The binder covers a patch of strands and loops on a DUF6193 family natural product biosynthesis protein from Streptomyces, where exposed aromatic rings lie among charged side chains. The binder is a nanobody, and both chains are numbered sequentially, without an antibody numbering scheme.

Target: MESIEEEAGSADESVAAKWADVLSCDPDLIDRAVPRTAYSHLSLRQFYPMVGHGVLFLRRSTRWPYARDVATAYPLFKGGYRVFRDSDRTELGEVDTVEEAYALIAAHLPDDCGRPSR

Starting nanobody: QVQLQESGGGLVQPGGSLRLSCAASGLTFNGYAIGWFRQAPGKEREFVAMIMVEFDITDYADSVKGRFTISRDNGKNTVYLQMDSLKPEDTAVYYCAAVPSGGLGRAKALSPDSWGQGTQVTVSS

At the start, the nanobody's Phe37, Phe47, Met50 and Val99 gather around target Phe77. CDR2 spans target His53, Tyr74, Lys78 and Arg82, while CDR3 reaches toward target Pro27 and Asp31. Every structure and every effect on binding here is a computational judgment, not a measurement. All mutations are in the nanobody, and each variant is built on and compared with the incumbent, the best design so far.

Problem: Gly31 to Ser, Glu54 to Lys and Gly102 to Arg: keep or toss?

Solution: Keep; predicted binding improves greatly, and this variant becomes the incumbent. Ser31 in CDR1 only grazes target His53, as glycine did. Lys54 in CDR2 rests against that histidine without the glutamate's hydrogen bond, and Arg102 in CDR3 brushes target Asp28, Leu29, His53 and Gly54. Added positive charge may suit this acidic neighborhood, but the variant cannot apportion credit.

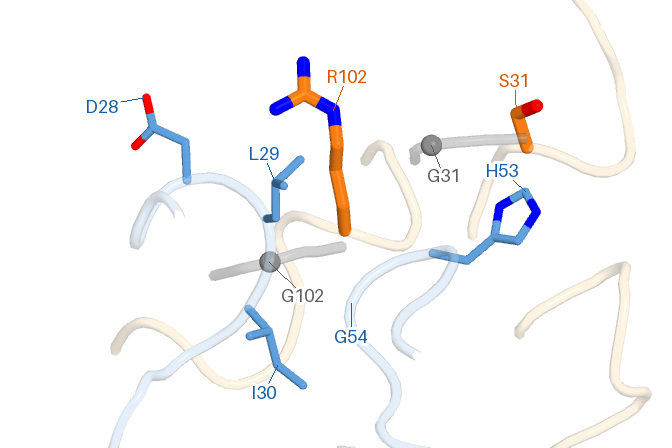
Gly102 to Arg and Gly31 to Ser near target Asp28, Leu29 and His53, with old side chains gray, new ones orange and target residues blue. The close-ups each come from a single predicted structure, whose polar contacts are dashed; the text goes by what most predictions agree on, which may be fewer bonds.

Problem: Ala109 to Ile would impair recognition of the target. True?

Solution: True; predicted recognition suffers badly. Neither residue at this CDR3 position holds a steady target contact. Yet Leu104 leaves target Pro75, and Arg106 loses its hydrogen bond to the backbone of target Pro27. The bulkier, branched side chain may disturb the loop's shape.

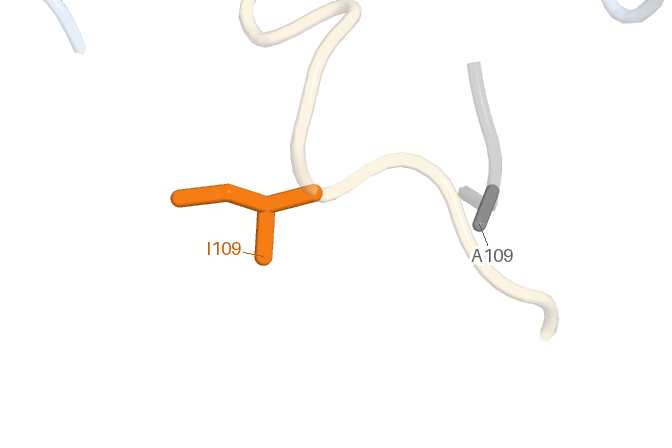
Ala109 to Ile, with the old binder laid onto the new pose and no target residue close enough to draw.

Problem: Evaluate the effect of Gly105 to Ala on affinity.

Solution: There is no discernible effect on predicted affinity, so the incumbent stays. The CDR3 glycine skims target Asp31, Pro75 and Leu76, whereas alanine settles against target Ile30 and Gly54 and bonds backbone to backbone with target Asp31. Meanwhile Val99 leaves target Phe77 and Arg106 releases target Pro27, so gains and losses may cancel.

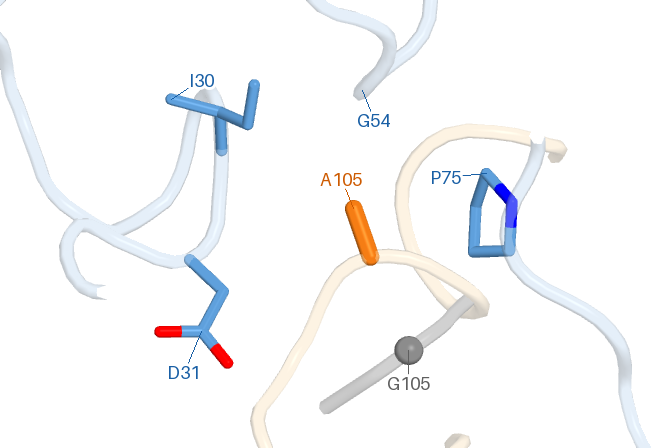
Gly105 to Ala beside target Ile30, Asp31, Gly54 and Pro75.

Problem: Would we regret ordering Ser31 to Asp, Ser101 to Arg and Arg102 to Ser?

Solution: Probably; predicted binding gets much worse. Asp31 in the nanobody still just grazes target His53, and Arg101 leans on it as serine did, but Ser102 has no steady contact. Farther off, Asp59 loses its salt bridge to target Lys78. Moving the arginine or adding an acid could be responsible, and we cannot separate them.

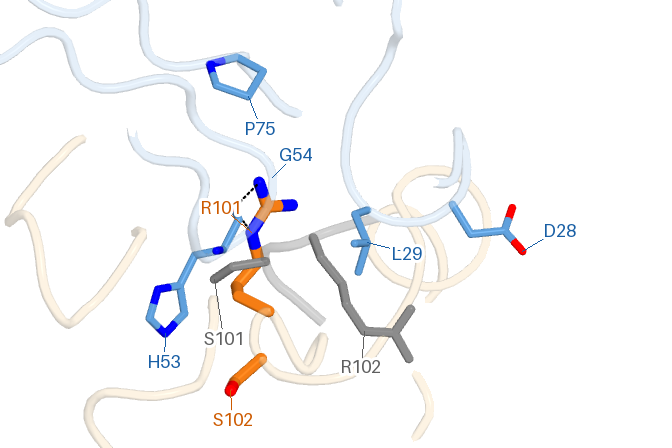
Ser101 to Arg and Arg102 to Ser near target Asp28, Leu29 and His53.

Problem: Identify the impact of Ser31 to Phe, Asp59 to Tyr and Ser101 to Val on binding strength.

Solution: Predicted strength falls sharply. The pose shifts, with Phe31 meeting target Asp28 and Leu29, and Val101 touching target His53 and Gly54. In CDR2, Asp59 forms a salt bridge with target Lys78 and hydrogen bonds to the backbone of target Phe77 and Lys78; tyrosine retains only the contact with target Leu76. The new nonpolar contacts seem a poor trade for that polar network.

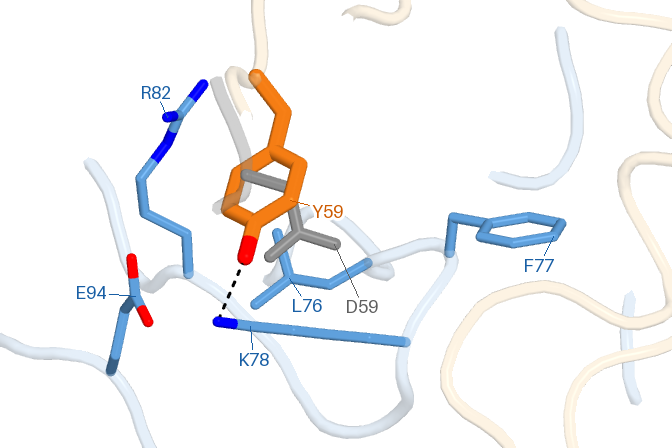
Asp59 to Tyr beside target Leu76, Phe77, Lys78, Arg82 and Glu94.

Problem: Thr58 to Ala: keep or toss?

Solution: Toss; computed binding worsens greatly. This CDR2 threonine hydrogen bonds to target Arg82 through both backbone and side chain, and alanine keeps only the backbone bond. Nearby Tyr60 also loses its backbone bond to target Lys78. The hydroxyl probably helps secure this stretch, and new CDR3 contacts do not compensate.

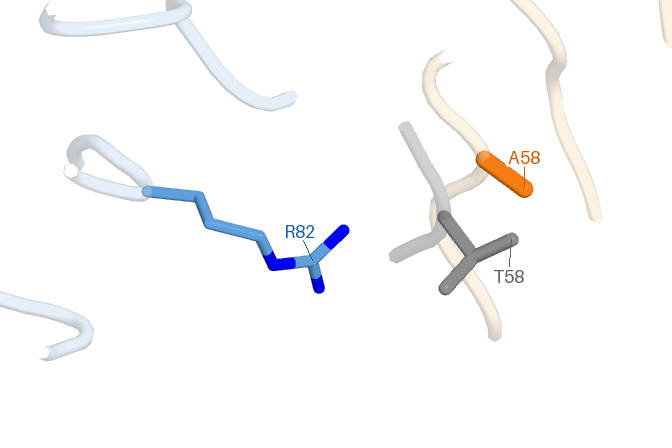
Thr58 to Ala next to target Arg82.

Problem: Pro112 to Met would impair recognition. True?

Solution: Not true; predicted recognition improves, giving a new incumbent. Proline, late in CDR3, has no steady target contact, while methionine just reaches target Phe77. Val99 leaves that ring, and Arg102 gains a backbone bond with target His53. A flexible, nonpolar side chain suits an aromatic neighbor, though removing proline may also let the loop settle differently.

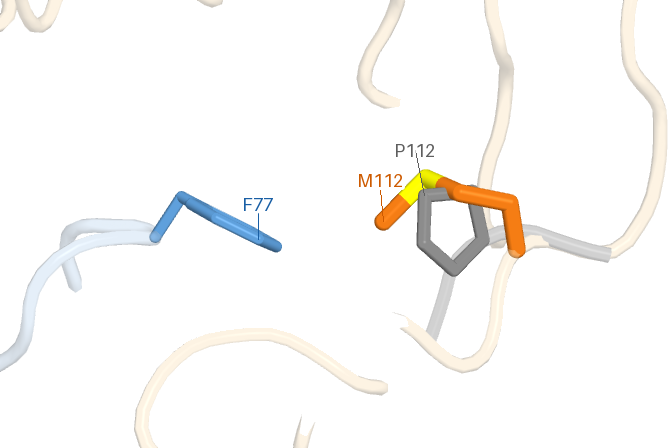
Pro112 to Met near target Phe77.

Problem: Evaluate the effect of Phe55 to Leu on affinity.

Solution: Predicted affinity decreases. At this CDR2 position, both residues touch target His53, Phe57 and Tyr74, but with leucine, Met52 slips off target Tyr74 and Ile57 off target Arg82. A flat ring probably fills this aromatic site better than a smaller, branched chain.

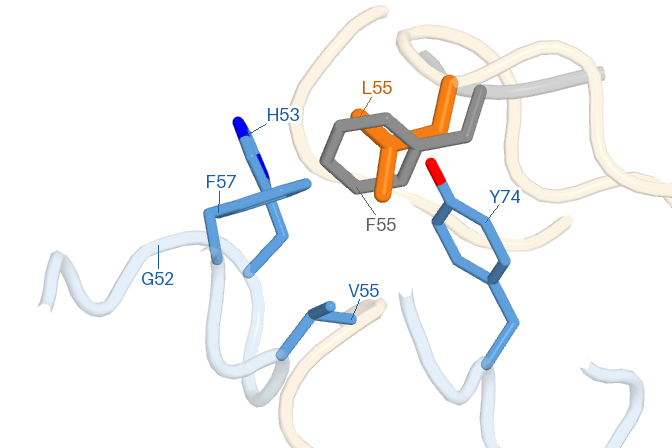
Phe55 to Leu among target His53, Phe57 and Tyr74.

Problem: Would we regret ordering Leu104 to Phe?

Solution: Probably; modelled binding gets worse. The CDR3 leucine lies against target Pro75 and Phe77, and phenylalanine adds target Leu76. However, Met52 and Ile57 again lose their contacts with target Tyr74 and Arg82, and Arg102 loses its bond with target His53. The larger ring may gain surface by unseating its neighbors.

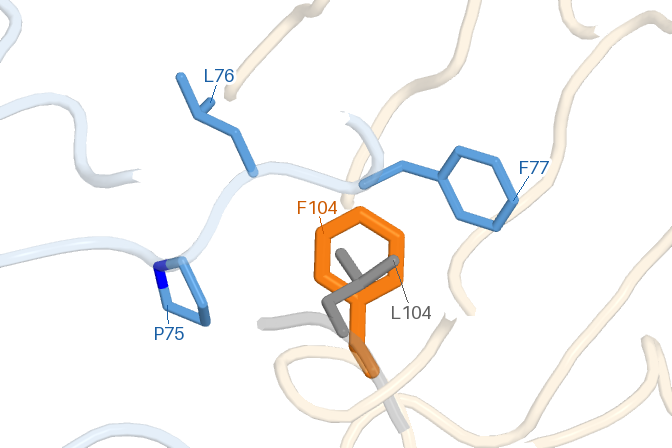
Leu104 to Phe against target Pro75, Leu76 and Phe77.

Problem: Identify the impact of Lys54 to Tyr, Phe55 to Trp and Arg106 to Lys on binding strength.

Solution: Predicted strength drops steeply. Tyr54 still meets target His53 but carries no charge. Trp55 gives up that histidine, keeps target Phe57 and Tyr74, and reaches target Gly52 and Val55. Lys106 exchanges arginine's hold on target Pro27 and Asp28 for contact with target Asp31. Thr58 and Asp59 also lose hydrogen bonds, suggesting that CDR2 sits less well, though no single mutation can be blamed.

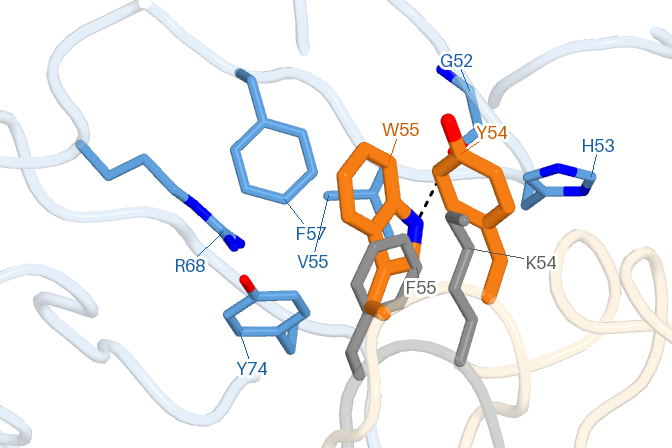
Phe55 to Trp and Lys54 to Tyr near target Gly52, His53, Val55, Phe57 and Tyr74.

Problem: Arg102 to Pro, Leu104 to Arg and Leu110 to Phe: keep or toss?

Solution: Toss; predicted binding is far weaker. CDR3 rearranges: position 102 moves from target Leu29 and His53 to Pro75 and Leu76, while position 104 abandons target Pro75 and Phe77 for Asp28 and Leu29. Phe110 touches target Phe77 as leucine did. CDR2 also loses contacts with target Tyr74 and Arg82, so keeping an arginine somewhere in the loop appears insufficient.

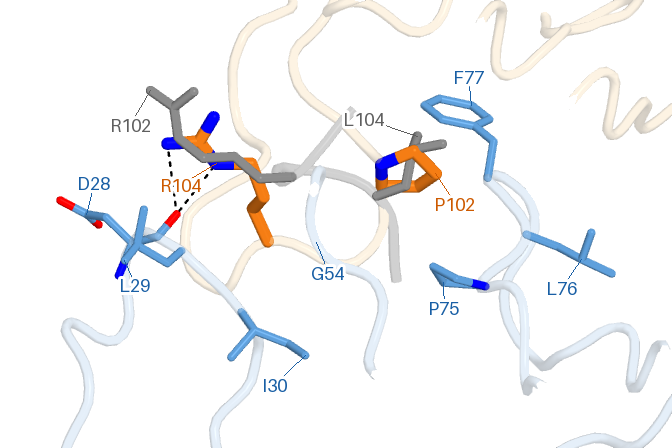
Leu104 to Arg and Arg102 to Pro near target Asp28, Leu29, Pro75 and Phe77, with the old binder laid onto the new pose.

Problem: Asp59 to Tyr, Arg102 to Asn and Leu110 to Asn would impair recognition. True?

Solution: True; computed recognition is severely impaired. Tyr59 again forfeits the salt bridge and hydrogen bonds around target Lys78. Asn102 bonds to the backbone of target Asp28 instead of His53, and polar Asn110 scarcely reaches the target Phe77 ring that leucine covers. Each loss could contribute.

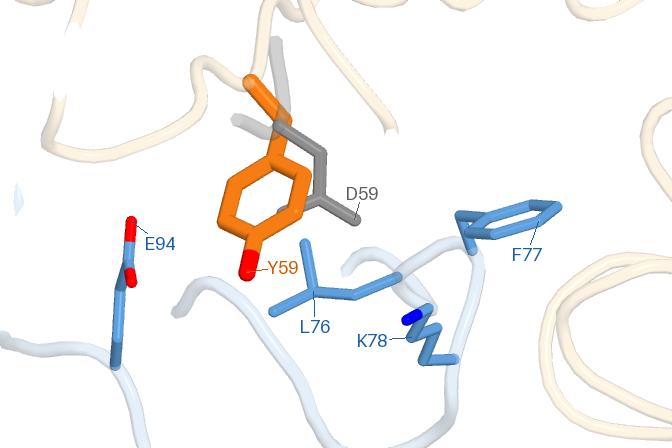
Asp59 to Tyr near target Leu76, Phe77, Lys78 and Glu94.

Problem: Evaluate the effect of Arg102 to Leu on affinity.

Solution: Expected affinity decreases. Arginine touches target Leu29 and shares a backbone bond with target His53, whereas leucine merely rests on the histidine. With this position changed alone, we can infer that arginine's reach, or its charge near target Asp28, is useful.

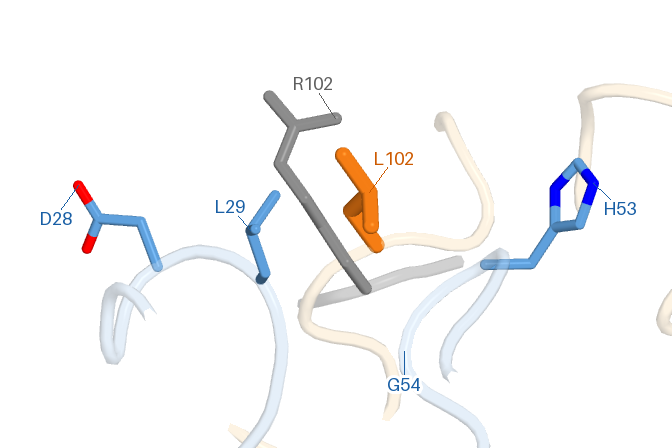
Arg102 to Leu near target Asp28, Leu29, His53 and Gly54.

Problem: Would we regret ordering Lys54 to Glu?

Solution: Probably; predicted binding gets much worse. Both residues lie against target His53, and glutamate even restores the original hydrogen bond, so the contacts do not explain the loss. Charge may, since this side of the target carries several aspartates. The reversal suggests that Lys54 contributes to the first variant's gain.

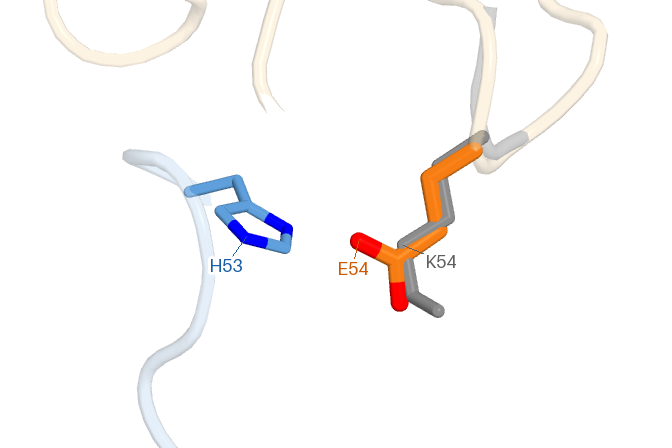
Lys54 to Glu beside target His53.

Problem: Identify the impact of Ile57 to Val, Gly105 to Ala and Lys108 to Ser on binding strength.

Solution: Predicted strength increases, and this variant becomes the incumbent. Val57 preserves isoleucine's contacts with target Tyr74, Arg82 and Phe84. Ala105 skims target Pro75, and Ser108 brushes target Phe77, where lysine has no steady contact. Phe55 gains a backbone hydrogen bond to target Arg89, while Arg102 trades its bond with target His53 for simple contact. Ala105 alone is neutral on an earlier incumbent, but the credit here remains with the combination.

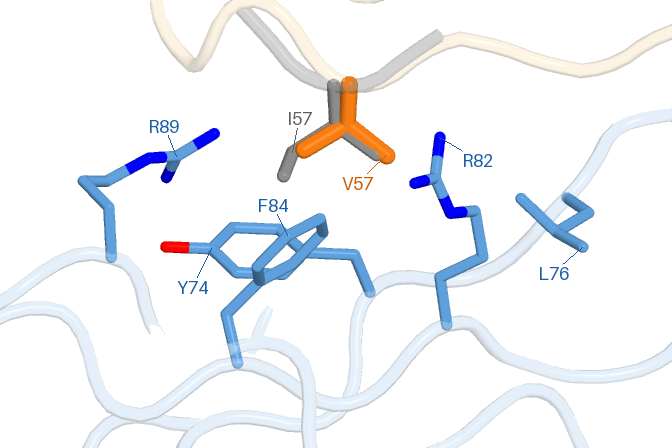
Ile57 to Val near target Tyr74, Arg82, Phe84 and Arg89.

That variant is the best overall, with a confidently modelled interface and far better predicted binding than the start. It carries Ser31, Lys54, Val57, Arg102, Ala105, Ser108 and Met112.

Final nanobody: QVQLQESGGGLVQPGGSLRLSCAASGLTFNSYAIGWFRQAPGKEREFVAMIMVKFDVTDYADSVKGRFTISRDNGKNTVYLQMDSLKPEDTAVYYCAAVPSRGLARASALSMDSWGQGTQVTVSS

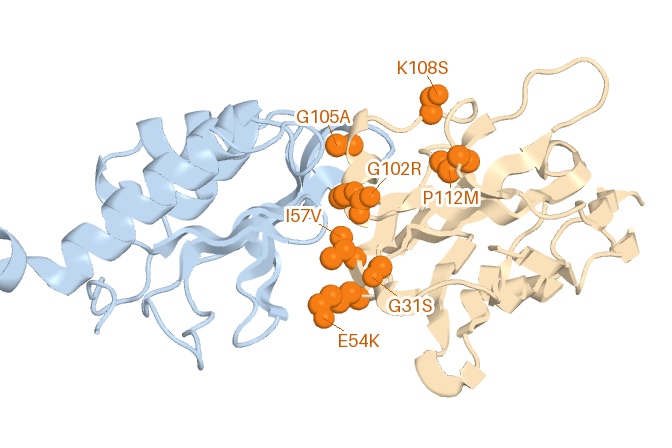
The final complex, with the target pale blue, the binder pale orange and side chains that differ from the start as orange spheres.

What does this target want? The predictions favor a nonpolar cradle for target Phe77, built from the nanobody's Phe37, Phe47, Met50, Leu104, Ala107 and Met112. In CDR2, they favor phenylalanine at 55 against target His53, Phe57 and Tyr74, a modest branched side chain at 57, threonine's hydroxyl at 58 for target Arg82, and aspartate at 59 for target Lys78. Near target His53 and the acidic loop, they favor long, positive side chains, Lys54 and Arg102.

They disfavor an acid at 54, leucine at 55 or 102, alanine at 58, and extra bulk at 104 or 109, and both combinations containing Tyr59 fare badly. An added contact or hydrogen bond is no guarantee of better predicted binding, particularly when neighboring residues lose theirs.